Editing a minibinder against an MnmA-like central domain

Target sequence: MQMFSMTRKGQIVEIPATSTIYEAGATEGLLTADLLQQAAFPKSYSLFDGFLVGEHEGCEHFALGQRKGIGVGGKKAPLFVIGIDERENRLFVGQGADHPGLKACVFRFALNHAIPSDNFNTATYPLSAQVVSTIQSHLPLAMLHRIGEDLFIVFQNEVPVTILNGSLEVYTDQILHMTIHNSNKRYEN

Starting binder sequence: MSEEEFVYEMIDYIRPVLVNPGRVNGYREVAKEKGQSSNLSLPEILFHVAQELGMDLEEIAEALEEAIEEMAEEGEYEVAEQLEELLEIVEENL

Predicted complex (target, then binder):
Amino acid sequence: MQMFSMTRKGQIVEIPATSTIYEAGATEGLLTADLLQQAAFPKSYSLFDGFLVGEHEGCEHFALGQRKGIGVGGKKAPLFVIGIDERENRLFVGQGADHPGLKACVFRFALNHAIPSDNFNTATYPLSAQVVSTIQSHLPLAMLHRIGEDLFIVFQNEVPVTILNGSLEVYTDQILHMTIHNSNKRYEN
Amino acid sequence: MSEEEFVYEMIDYIRPVLVNPGRVNGYREVAKEKGQSSNLSLPEILFHVAQELGMDLEEIAEALEEAIEEMAEEGEYEVAEQLEELLEIVEENL
Repeated sequence: MQMFSMTRKGQIVEIPATSTIYEAGATEGLLTADLLQQAAFPKSYSLFDGFLVGEHEGCEHFALGQRKGIGVGGKKAPLFVIGIDERENRLFVGQGADHPGLKACVFRFALNHAIPSDNFNTATYPLSAQVVSTIQSHLPLAMLHRIGEDLFIVFQNEVPVTILNGSLEVYTDQILHMTIHNSNKRYEN
Repeated sequence: MSEEEFVYEMIDYIRPVLVNPGRVNGYREVAKEKGQSSNLSLPEILFHVAQELGMDLEEIAEALEEAIEEMAEEGEYEVAEQLEELLEIVEENL
């Protein structure tokens, strides 16, 4: 171990629970691509969606949903990690366990982050799906949509965003359809 | 974070706001809770964040001038317009 380690200091930005980034359009029937994109998690939070509340010593020390170790005091409720931007080394947090950044119905994944089964490309979307998480022991039923290079898992009820910390197996008709590994990492290449 | 890097983060925020202008309402609620004006325009929001971060306004102005020219050359005229409005605010506060 080096005597002097390089710290990777970065900003901690709090996103208010009232942020309009969490407003979904009225759901009046069929889900459109625009509604799915607007509702989908993980959110692409911006420095301008909230306000600076502190600094951290490196994004690698944190996971989605984490409460401990954030090191920001003076809040009415605990702060929770709701987003991690590894590229900008920026941590996004929300106040309180009920913060809307901690749970969602709609999740977007890039198609190239999924490991498909044999029947993946011949399926007609949308599909009823059962999703198994390494993080959450039981998930509600979902619909799987494919729109261009994006996949959307739409759960019947809100689930914790912490499922993005682990792997997801997606089953259709009791047959494994695809696997998504470590969904909270942002891979551009 | 350099002032140039910050201006490019502004551009990355302006683009989605141009598609969904209501996105700025969240920041307006934060400003209202702090006793500030709750009717901030997009350029005013960008300026307030630059001030909160202690950015060097002269360096921001220089980076904005370059970014405005670049956005216009790329055909992103609405982005350039927002940056021009921001530049006016910055220059008034130098």

The target is the tRNA-specific 2-thiouridylase MnmA-like central domain-containing protein of Chryseobacterium sp. 6424. The site includes a loop running through Leu47, Phe48 and Asp49, the strand residues Phe51 and Leu52, and a stretch from Glu14 to Ile21, with Glu88 and Arg90 also nearby. The 94-residue binder meets it mainly with its first three helices. All structures and changes in binding described here come from computation, with no measurement behind them.

1. The binder's Arg23, in helix 2, forms a salt bridge with target Asp49 and hydrogen bonds to target Thr20 and Ser44. Its Val49, in helix 3, rests against target Leu47 and Phe48. What happens with R23N and V49R? Prediction: The pair is expected to hurt badly, and the starting design stays. No reliable binding pose emerges. Asparagine cannot make the salt bridge, and arginine brings charge to a hydrophobic contact, so either could be responsible.

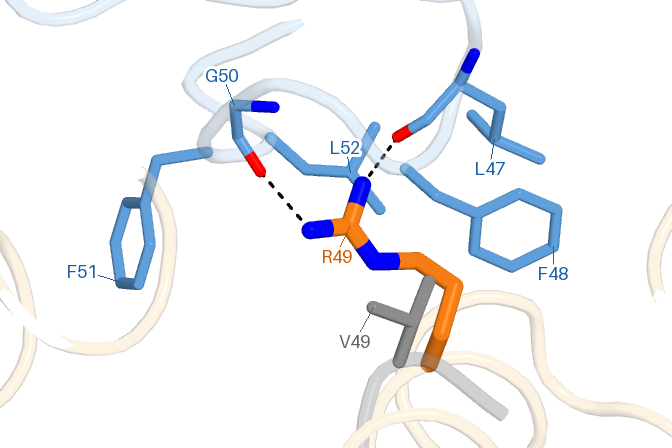
V49R beside target Leu47, Phe48 and Phe51, with the old side chain gray, the new one orange and target residues blue. Here and below, any dashes link polar atoms that lie close in one sampled model; the text counts only contacts that most of the models share.

2. The binder's loop residue Asn20 grazes target Gln38, its Leu46 in helix 3 lies against target Phe48, and its Glu52 (helix 3) and Gln82 (helix 5) have no lasting partners. How do N20D, L46S, E52Q and Q82H fare? Prediction: This variant scores far above the start and becomes the best design so far. Binder Asp20 hydrogen bonds to target Thr20, and binder Gln52 to the backbone of target Leu52. Ser46 hardly reaches its old partner, and His82 makes no steady contact. The binder's Tyr13, Arg23 and Tyr27 gain packing on target Asp49, Ile21 and Phe51 respectively, while its Gly22 loses a backbone bond to Thr20. The new hydrogen bonds plausibly contribute, but no edit is isolated.

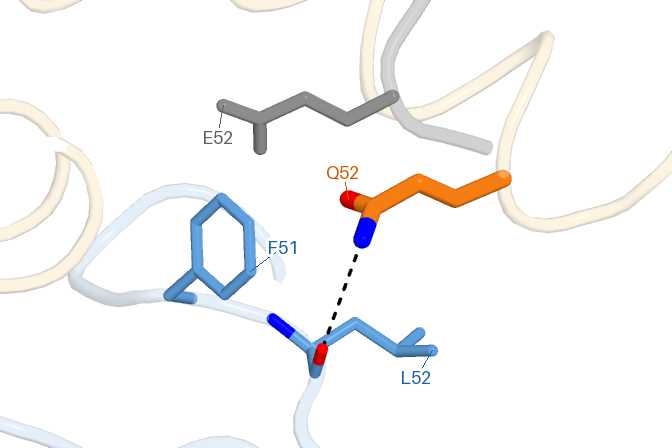
E52Q beside target Phe51 and Leu52.

3. Binder Asp20 and Gln52 make those new hydrogen bonds, Tyr27 in helix 2 covers target Gly50 and Phe51, and Val49 meets target Leu47 and Phe48. What follows from D20R, Y27L, V49A and Q52V? Prediction: They are expected to hurt greatly and are dropped. The complex has no dependable pose, perhaps because two packing side chains shrink while two hydrogen-bonding groups are replaced.

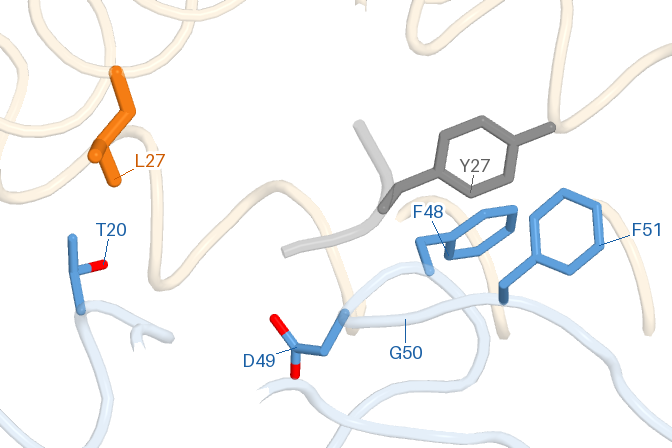
Y27L, overlaid on the earlier design's pose, near target Phe48, Gly50 and Phe51.

4. Binder Glu9, in helix 1, pairs with target Arg90 but sits near the like-charged target Glu88. The binder's loop residue Gln36 touches target Phe51. Do E9L and Q36W help or hurt? Prediction: The result scores far below the best design so far. Leu9 only brushes the target, and Trp36 still touches Phe51. Other contacts rearrange, with some gained but the bond from binder Asp20 to target Thr20 lost. The salt bridge may be worth more than relief from repulsion, though the tryptophan could also be costly.

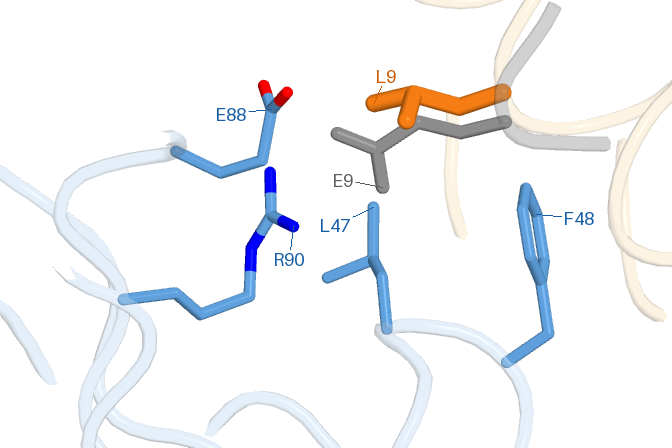
E9L near target Phe48, Glu88 and Arg90.

5. Binder Arg23 contacts target Ile21 and Asp49, and Tyr27 covers target Gly50 and Phe51. Binder Ser46 skims target Phe48, which Val49 contacts along with Leu47. What about R23N, Y27L, S46I and V49W? Prediction: A large loss is expected, so none is kept. With no trustworthy pose, the cause is uncertain, but the salt bridge and an aromatic contact are given up together.

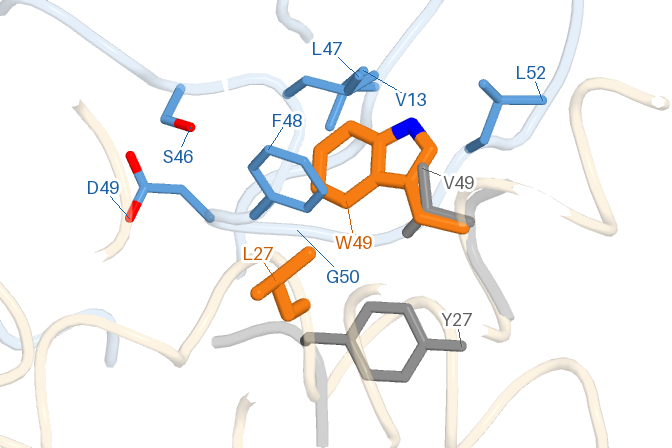
V49W and Y27L, overlaid on the earlier design's pose, around target Leu47, Phe48 and Gly50.

6. Binder Tyr13, in helix 1, lies along target Ser46, Phe48 and Asp49 and hydrogen bonds to the Phe48 backbone. Binder Glu29, in helix 2, touches target Pro16 and bonds to Thr18, while Tyr27 and Gln52 sit as before. How does the binder take Y13W, Y27H, E29V and Q52N? Prediction: It scores far below the best design so far and has no convincing pose. Even the related replacements change reach and hydrogen-bond geometry, which may matter here.

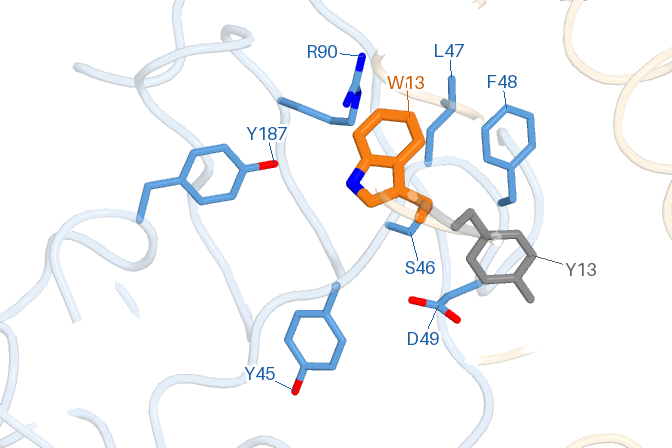
Y13W, overlaid on the earlier design's pose, near target Ser46, Phe48 and Asp49.

7. Binder Met1 touches target Leu47, Asp20 bonds to target Thr20, and Tyr27 covers target Gly50 and Phe51. Binder Glu33, in helix 2, bonds to target Gln95 near the like-charged Glu14. What do M1D, D20Y, Y27V and E33Q do? Prediction: The set is expected to hurt severely and is discarded. No pose is assured. Any relief from neutralizing Glu33 is apparently outweighed, possibly by losing the tyrosine ring or the aspartate's bond.

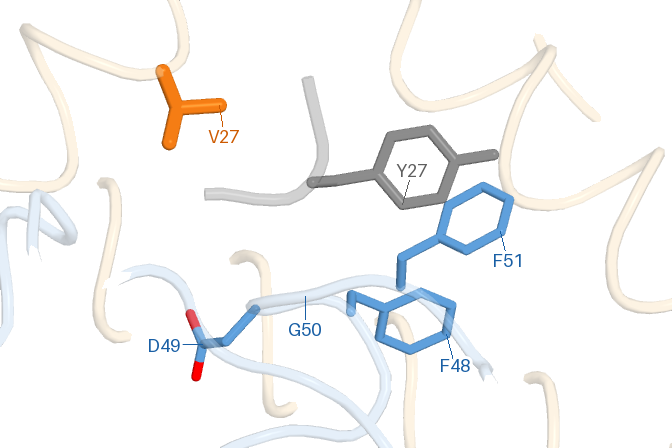
Y27V, overlaid on the earlier design's pose, near target Phe48, Gly50 and Phe51.

8. Binder Gln36 rests on target Phe51, and binder Ser46 just reaches target Phe48. What is the effect of Q36K and S46L? Prediction: The pair is expected to help, and both edits join the best design so far. Lys36 keeps the Phe51 contact, and the restored Leu46 packs against Phe48 again. Better coverage of that ring is a likely reason, although lysine's share is unknown. This also suggests that step 2 gained despite its serine.

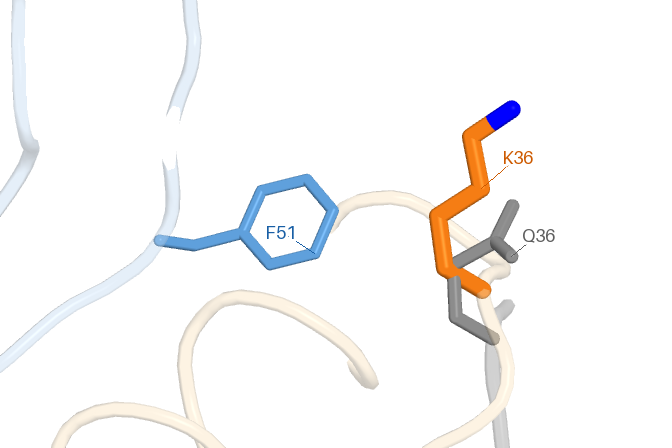
Q36K beside target Phe51.

9. Binder Phe6, in helix 1, packs against target Leu47 and Phe48, and Glu9 pairs with target Arg90. Binder Lys34, in helix 2, pairs with target Glu14 and touches Phe51, while binder Gln52 now rests on target Leu52. Where do F6L, E9K, K34G and Q52M lead? Prediction: The variant scores far below the step 8 design and lacks a credible pose. Removing two salt bridges probably contributes, and glycine may also loosen helix 2.

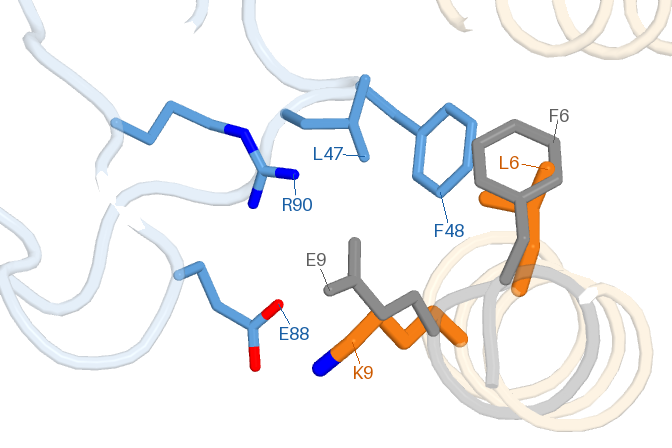
E9K and F6L near target Leu47, Phe48, Glu88 and Arg90.

10. Binder Glu9 pairs with target Arg90, Met10 in helix 1 touches target Phe48, Glu29 bonds to target Thr18, and Ala31 in helix 2 touches target Phe51. How do E9Q, M10L, E29Q and A31T compare? Prediction: They are expected to hurt a great deal and are left out. Gln9 hydrogen bonds to Glu88 and Arg90, and Leu10 still meets Phe48, but Gln29 and Thr31 lack steady contacts. The pose shifts, and binder Tyr13 loses its bond to the target backbone. Threonine's branched side chain may fit poorly where alanine sits.

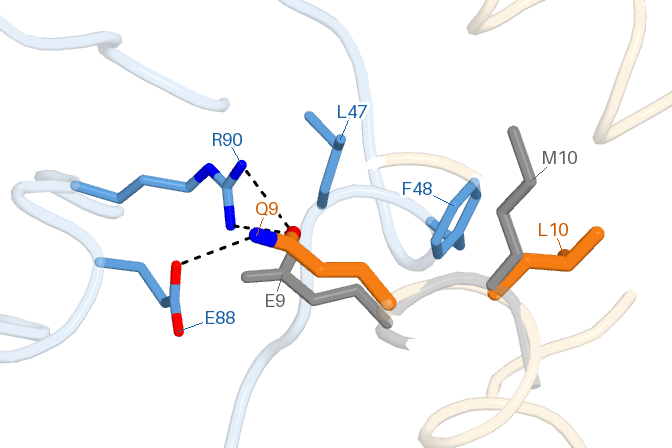
E9Q and M10L near target Phe48, Glu88 and Arg90.

11. Binder Val30, in helix 2, nestles against target Glu14, Pro16 and Phe51, and binder Val49 against target Leu47 and Phe48. What comes of V30K and V49L? Prediction: This design scores far below the best design so far, with no reliable pose. Lysine might seem a partner for Glu14, but either longer side chain could crowd a space that valine fits.

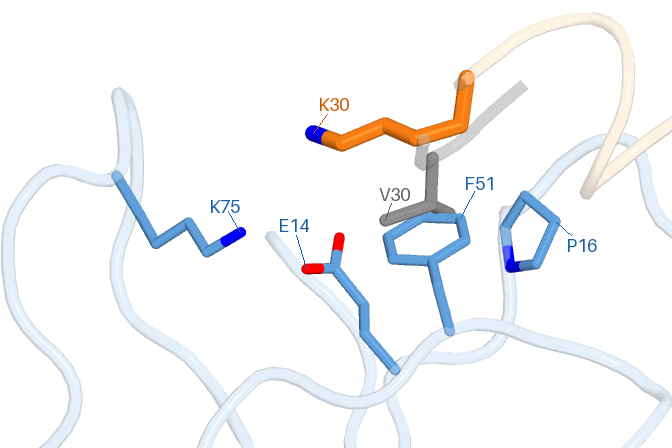
V30K near target Glu14, Pro16 and Phe51.

12. Binder Phe6 and Tyr13 both contact target Phe48, Ala31 and Lys34 both contact target Phe51, and Lys34 pairs with target Glu14. What should one expect from F6W, Y13A, A31E and K34E? Prediction: They are expected to hurt heavily and are not retained. No pose can be trusted. Likely costs include the missing tyrosine and the new negative charges around Phe51 and Glu14.

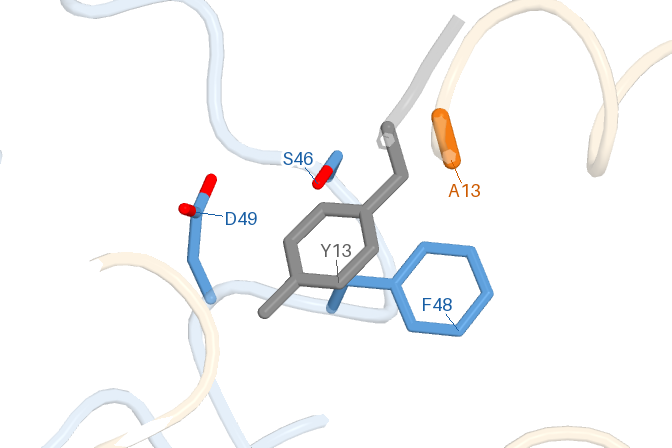
Y13A near target Ser46, Phe48 and Asp49.

13. Binder Gly22, in helix 2, lightly touches target Thr20, and binder Glu29 bonds to target Thr18. What do G22F and E29Y bring? Prediction: The pair scores far below the best design so far. Phe22 reaches target Gln38, Tyr29 finds no stable partner, and the binder moves. Its Asp20, Arg23 and Tyr27 lose contacts with target Thr20, Ile21 and Phe51 respectively, suggesting that the added bulk displaces helix 2.

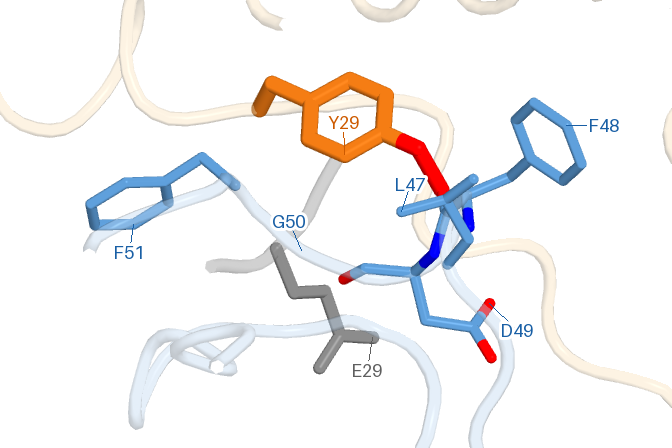
E29Y, with the old binder overlaid on the new pose, and target Phe48, Asp49 and Phe51.

14. Binder Asp20 and Glu29 bond to target Thr20 and Thr18 respectively. Binder Leu46 and Val49 share target Phe48, and Val49 also touches Leu47. How do D20T, E29Q, L46F and V49W turn out? Prediction: A steep drop is expected, and the edits are set aside. Binder Trp49 spreads across target Val13, Leu47, Phe48, Phe51 and Leu52, Phe46 keeps its contact, and Gln29 still bonds to Thr18. However, binder Thr20 has no steady partner, Tyr13 loses its backbone bond, and Arg23 leaves target Ile21. The broader packing apparently fails to repay these losses.

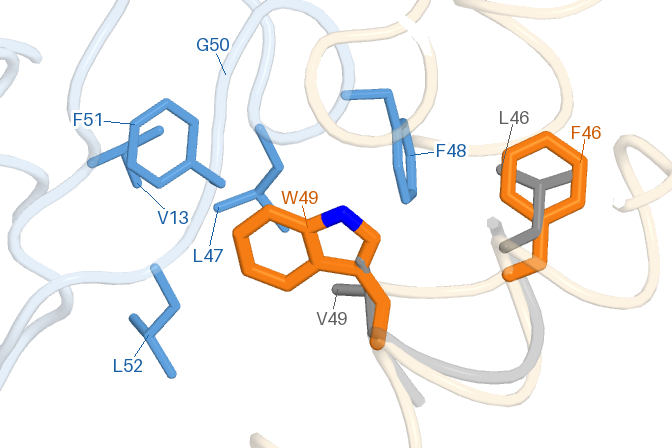
V49W and L46F around target Val13, Leu47, Phe48, Phe51 and Leu52.

15. Binder Phe6 lies against target Leu47 and Phe48, and binder Glu29 bonds to target Thr18. What changes with F6L and E29D? Prediction: The variant scores about level with the best design so far, which stays. Leu6 keeps only the Phe48 contact, while Asp29 keeps the hydrogen bond and touches target Pro16. Both edits may be tolerated, or their effects may cancel.

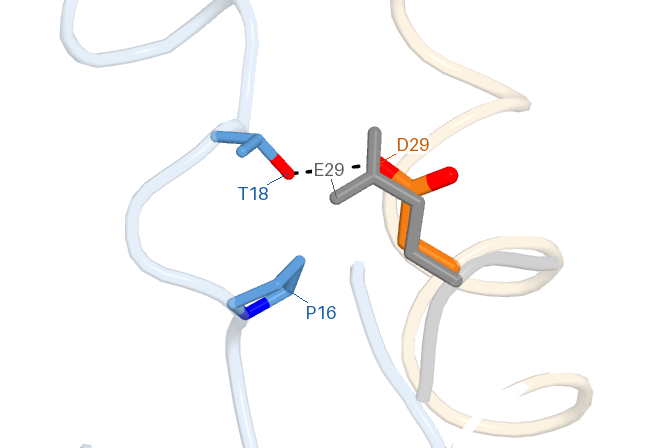
E29D beside target Pro16 and Thr18.

The best design overall comes from step 8. It carries N20D, Q36K, E52Q and Q82H, with Leu46 restored, scores far above the start, and has a confidently predicted interface.

Final binder sequence: MSEEEFVYEMIDYIRPVLVDPGRVNGYREVAKEKGKSSNLSLPEILFHVAQQLGMDLEEIAEALEEAIEEMAEEGEYEVAEHLEELLEIVEENL

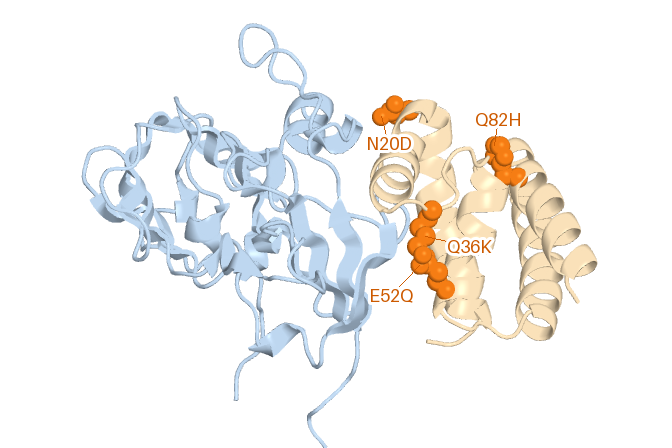
The final complex, with the target pale blue, the binder pale orange and side chains that differ from the start as orange spheres.

The predictions favor close-fitting coverage of the target's Phe48 and Phe51. Around Leu47 and Phe48, that means binder Phe6 (or possibly leucine), Met10, Tyr13, Leu46 and a compact Val49. Around Phe51, it means an aromatic Tyr27, small Val30 and Ala31, and the long side chains of Lys34 and Lys36.

Around this core, the predictions favor salt bridges from binder Glu9, Arg23 and Lys34 to target Arg90, Asp49 and Glu14 respectively. They also favor binder Asp20 bonding to target Thr20, glutamate or aspartate at binder position 29 bonding to target Thr18, and binder Gln52 beside target Leu52. They disfavor removing those salt bridges, replacing either tyrosine, or adding bulk at binder positions 22, 30, 31 and 49. Because every step combines edits, these preferences for individual positions remain inferences.